Q: The target is a universal stress protein from Pseudomonadota, with this sequence: MYQRILLAVDGSHASYLALHQAIEVSKATGAEVEALFVADCSDVTFDMVGTDSIAYATQVVEYGRDTLAEVGKRLDAAGVKYSIKLLEKTIAPGQISATIVAEANETATDLIVLGTHGRRGLKHLVLGSVAEGVVRKTNKPVLMVRSEVEE

The starting binder is a minibinder: EEKFEIKDYSPDYEKVKPILDFLLKNSYFVSQEYERIGGKEYLFFTFYDEERKIEIFLRVQLDKNN

In silico complex, binder last:
């Protein structure tokens, strides 16, 4: 249970809030953190050819690398044992949550941590599509973090 | 102060306890809700961190390894 945390990040404010919680849980449990970014280029692959699709995919991957670099700096500064991983995916929408769950299973993850963007309403019943997808696809514990204030 | 009874419902309480202890120590416990999804039972815990204005949700399956 207490060896591996999978932190899914997308560079949003919510994902940095989730990073903070992952750091604190890691310090409390001794678990190491894998920070995962899933580059979803699926729309580009379906409808685009040539230079425009290459440029878009490059921007998504570069954004993911920059995000993971910043996340890694924060994990390192906190003294947390960590790794970072960027996964390039070009398959249809919804693949991000399936990719997160597959990585959690492959690495024997004990806890999945992610940020969620909810709208006003019933608290945990208003999840973002990635968070909702993860919750539906895994039986592992899932920790989700949301800002009370809309960004 | 006692807000949940997961040990009565989860055979894997020892696996979840460190995470719950951390959240109880560092956040305000808001609620514990049951959900049934695909024949499986889950607990949804909601915590609130007043200082940071964030909500924290922890979902735990009640069935062992499933």

A: All structures and binding effects here are a model's predictions, with nothing measured in the lab.

Q: The first design is P18Q+F57I. The binder's helix residue P18 grazes target T29, while F57, on its third strand, pairs backbones with target M144 and lies against M144 and R146. What happens?

A: The calculation favors it, so it becomes the parent. Q18 settles against T29. I57 keeps its hold on M144 and trades R146 for target L125. Removing proline may steady the helix, and isoleucine suits a strand, but neither mutation is tested alone.

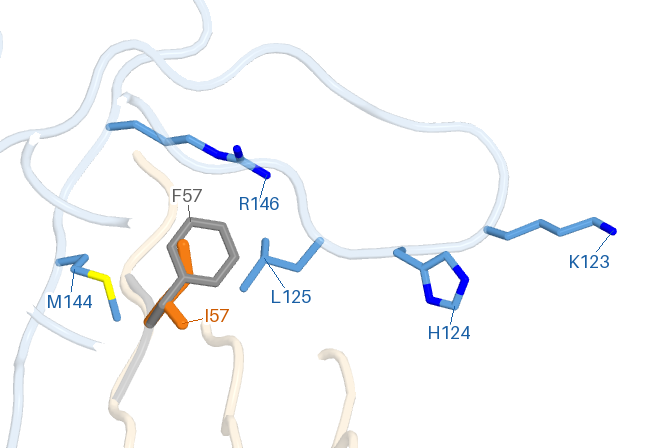
F57I near target L125, M144 and R146, with the old side chain gray, the new one orange and target residues blue. In every panel, a dashed line is a polar contact in that particular model; the text goes by what most predictions agree on, which may be fewer bonds.

Q: What about F44L? F44, on the binder's second strand, covers target L125 and M144.

A: It is expected to hurt. L44 makes no lasting target contact, and the neighboring binder residues I37 and Y42 lose target R136 and N139. Leucine probably lacks the ring's reach to this nonpolar patch.

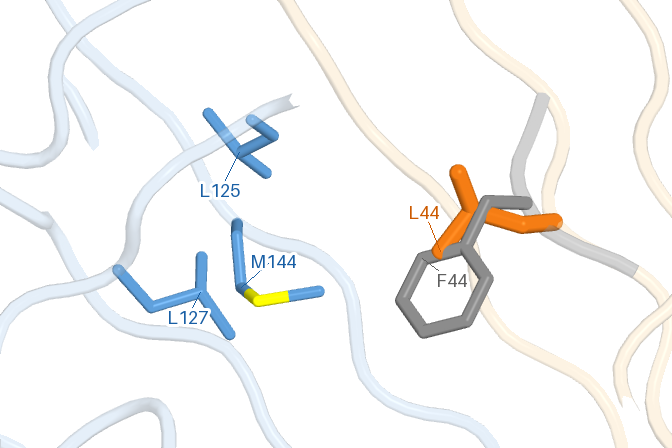
F44L with target L125, L127 and M144.

Q: On the binder's first strand, E33 just brushes target L125. How does E33L fare?

A: The prediction hardly moves. L33 rests against L125, a sensible nonpolar pairing, but not enough to replace the parent.

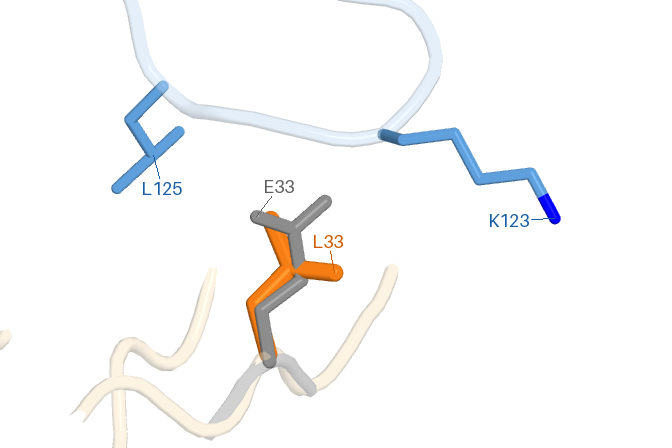
E33L with target K123 and L125.

Q: The binder's helix residue K15 touches target M1, Y2 and D110, with a backbone hydrogen bond to Y2 and a salt bridge to D110. What does K15V do?

A: Its predicted effect is neutral. V15 only skims target Q3 and D110, while binder V16 gains target P141. The salt bridge appears dispensable.

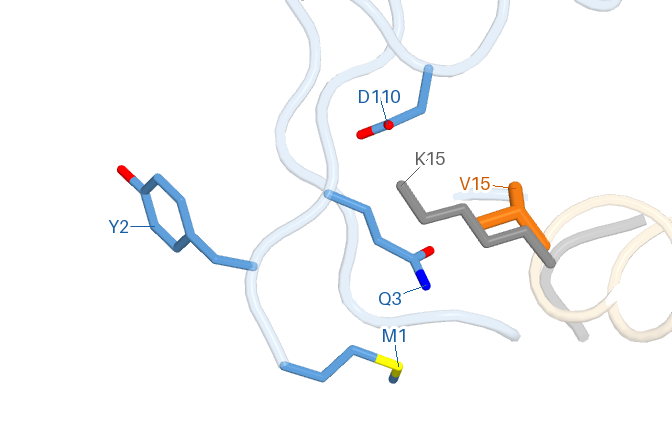
K15V with target M1, Y2, Q3 and D110.

Q: And K15R+F44M, replacing that same lysine along with the ring on target L125 and M144?

A: This design is less likely to bind, by the model. R15 keeps only the D110 salt bridge, and M44 has no steady hold on the target. The result resembles F44L, though either mutation could contribute.

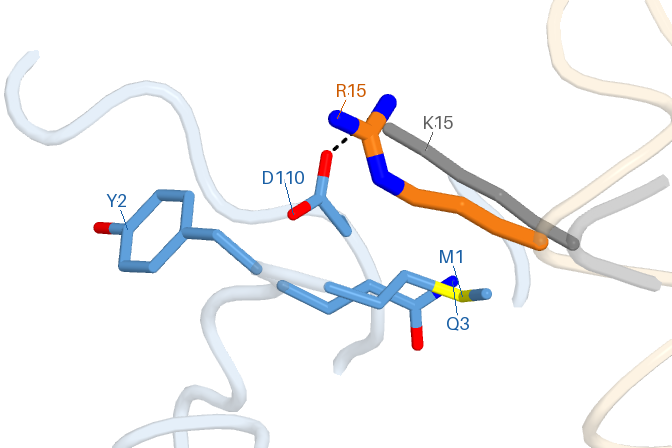
K15R with target M1, Y2, Q3 and D110.

Q: Next is F22R+E55Y. The binder's F22 lies along target helix residues E24, V25 and A28. Its third-strand E55 meets target R146 through backbone bonds and a salt bridge.

A: The calculation shows no real preference. R22 touches E24 and hydrogen-bonds to target Q21. Y55 gives up the salt bridge but keeps the backbone pairing, leaning on target R146 and E148. The new contacts may offset those lost.

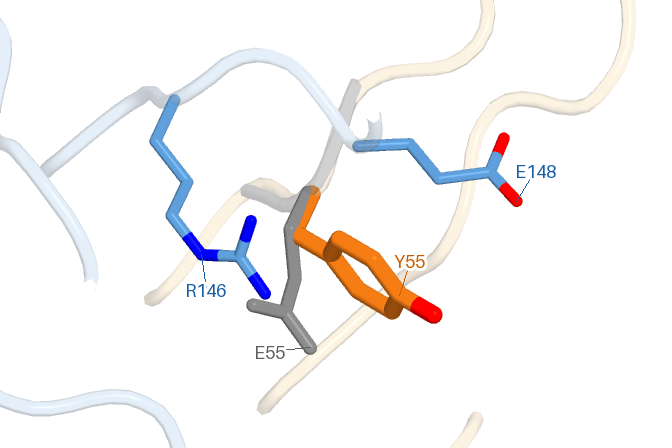
E55Y with target R146 and E148.

Q: What if F22Y alone changes the ring on target E24, V25 and A28?

A: Predicted binding stays level. Y22 covers the same residues, so the hydroxyl seems to be accommodated without adding anything.

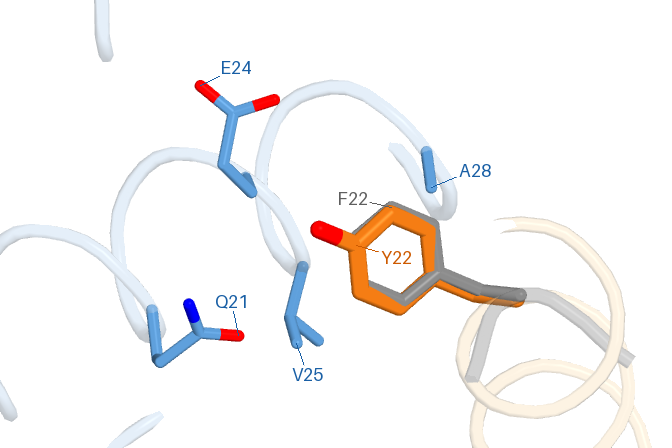
F22Y with target Q21, E24, V25 and A28.

Q: E33L+I54E changes the binder glutamate at the edge of target L125 and the third-strand isoleucine against target L17, Q21 and V145. The result?

A: It is expected neither to help nor to hurt. L33 again meets L125, and E54 keeps L17 and V145 but loses Q21. Glutamate's carbon stem may stand in for part of the isoleucine.

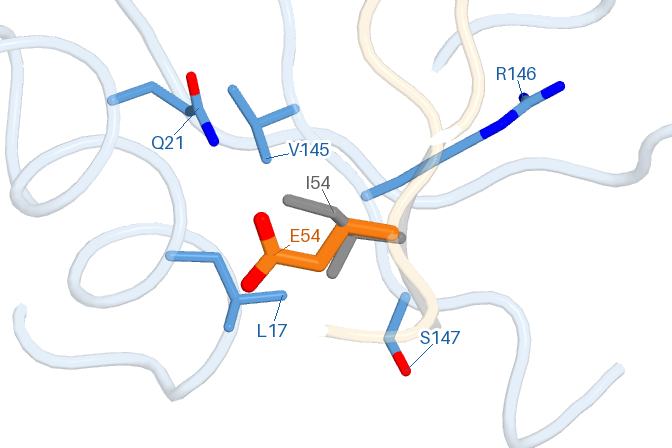
I54E with target L17, Q21, V145, R146 and S147.

Q: F22M+R59K replaces the ring on the target helix and the binder's third-strand R59. That arginine hydrogen-bonds to the backbone of target V135, T138 and K140, touches V135 and V142, and pairs backbones with V142.

A: The model rates it about even with the parent. M22 preserves the ring's contacts, and K59 keeps all of arginine's except the hydrogen bond to V135. Another long, positive side chain can apparently serve these backbone carbonyls.

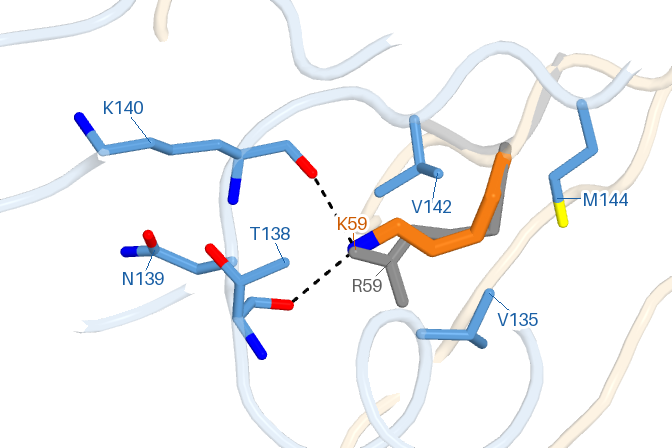
R59K with target V135, T138, N139, K140, V142 and M144.

Q: Then consider F44V+R59Y, which swaps both the ring on target L125 and M144 and that hydrogen-bonding arginine.

A: The predicted effect is negligible. V44 has no stable target contact. Y59 loses the side-chain hydrogen bonds but keeps the V142 pairing and lies against target V135 and M144. Binder K40 and Y42 gain hydrogen bonds to the target backbone at R136 and V135. These gains may compensate for F44, although neither mutation is isolated.

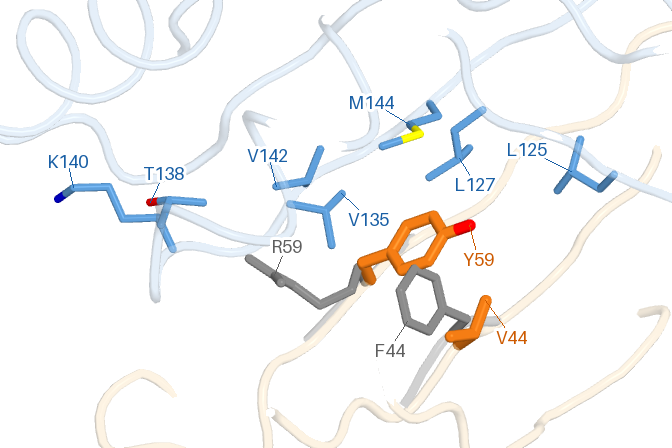
R59Y and F44V with target L125, V135, T138, K140, V142 and M144.

Q: How about I56V+I57M on the binder's third strand? I56 contacts target Q21 and L143, while I57 touches target L125 and M144 and pairs backbones with M144.

A: The calculation disfavors it. V56 keeps its partners, and M57 holds M144 but exchanges L125 for target R146, echoing the original F57. Binder I37 and Y42 lose their contacts too. Isoleucine may fit better at 57, but the smaller valine could also be responsible.

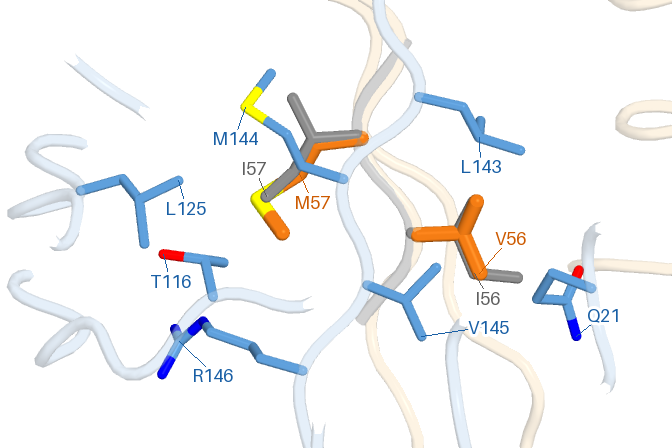
I57M and I56V with target Q21, L125, L143, M144 and R146.

Q: What does F22M do by itself, where the ring meets target E24, V25 and A28?

A: Little changes in the prediction. M22 reaches all three, suggesting that this surface needs no aromatic ring.

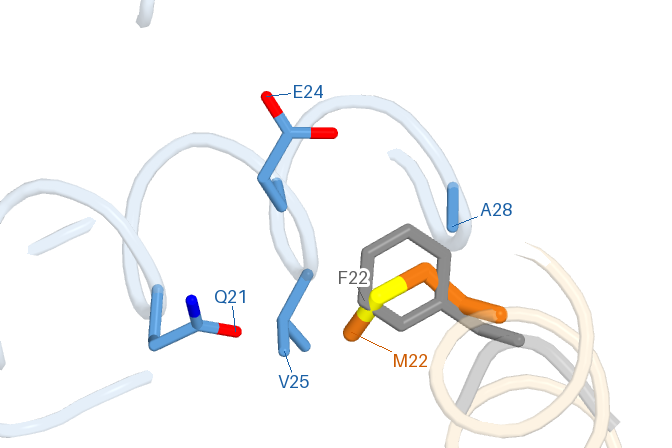
F22M with target Q21, E24, V25 and A28.

Q: In E55H+L58M, the binder's E55 has its salt bridge and backbone pairing with target R146, and third-strand L58 sits against target L143. What follows?

A: This design is about as likely to bind as the parent, by the model. H55 keeps the pairing without the salt bridge, and M58 touches both L143 and target L111. Backbone bonding at 55 and nonpolar character at 58 seem sufficient.

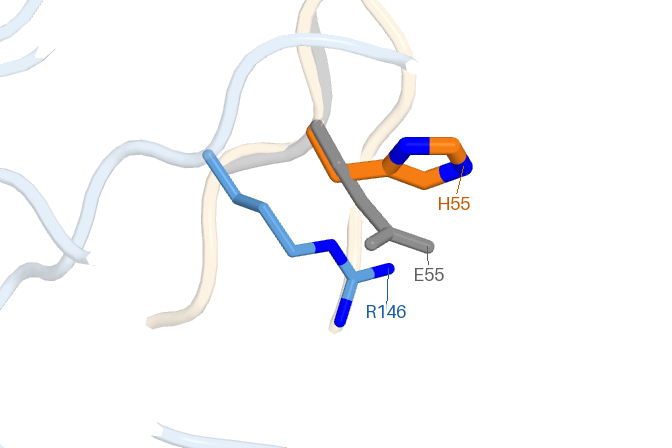
E55H with target R146.

Q: F44M+D49F alters the ring on target L125 and M144, plus the binder's second-strand D49, which lightly touches target Q21. How does it do?

A: The predicted effect is strongly negative. M44 again fails to hold the target, and F49 still only grazes Q21. Binder I37 and Y42 lose their contacts, and R59 loses its bond to target V135. Losing F44 probably contributes, but the contacts do not explain so large a drop.

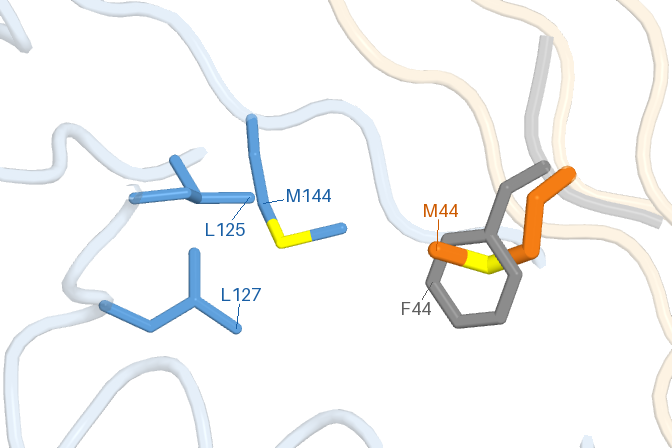
F44M with target L125, L127 and M144.

Q: And L58D, at the binder leucine resting on target L143?

A: It is expected to hurt badly. The binder shifts position, leaving D58 in only faint contact with target N139, K140 and P141, while binder F22 loses target E24 and V25. Burying a charge against leucine is costly, which likely drives the move.

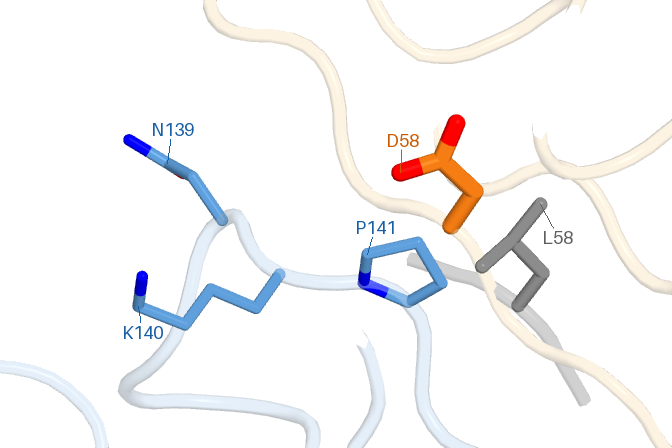
L58D with target N139, K140 and P141, the old binder overlaid on the new pose.

Q: What about K15I, replacing the binder lysine that touches target M1, bonds to Y2 and forms a salt bridge with D110?

A: The predicted effect is positive, making this the new parent. I15 gives up those bonds and nestles against target Q3 and D110, although binder F22 loses target V25. Isoleucine's extra carbon may make firm a contact that valine only skims.

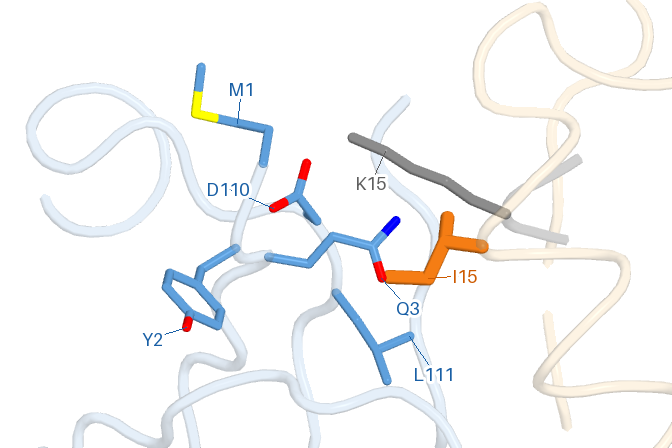
K15I with target M1, Y2, Q3, D110 and L111.

Q: Which design is best overall?

A: The one carrying K15I+P18Q+F57I, which is favored over the start and has a confidently predicted interface: EEKFEIKDYSPDYEIVKQILDFLLKNSYFVSQEYERIGGKEYLFFTFYDEERKIEIILRVQLDKNN

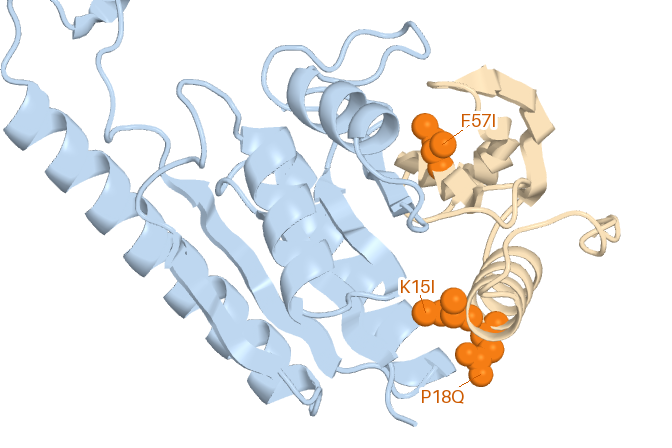
The final complex, target pale blue and binder pale orange, with side chains that differ from the start as orange spheres.

Q: So what does this target want from a binder?

A: The predictions favor a strand that pairs with the target's edge, with binder positions 53, 55, 57 and 59 bonding to the backbone of target E148, R146, M144 and V142. Along it, they favor nonpolar side chains at 56 and 58 against target L143, and probably isoleucine at 57 against L125 and M144. F44 is best kept beside that patch, since its only tolerated replacement comes together with R59Y. Otherwise, arginine or lysine at 59 suits the backbone carbonyls around target T138.

On the binder helix, the model prefers isoleucine at 15, with glutamine at 18 favored as part of a pair. Binder positions 22, 33, 54 and 55 accept varied side chains, and the salt bridges at 15 and 55 look optional. The changes to avoid are those with the largest predicted losses: a negative charge at 58, and F44M+D49F.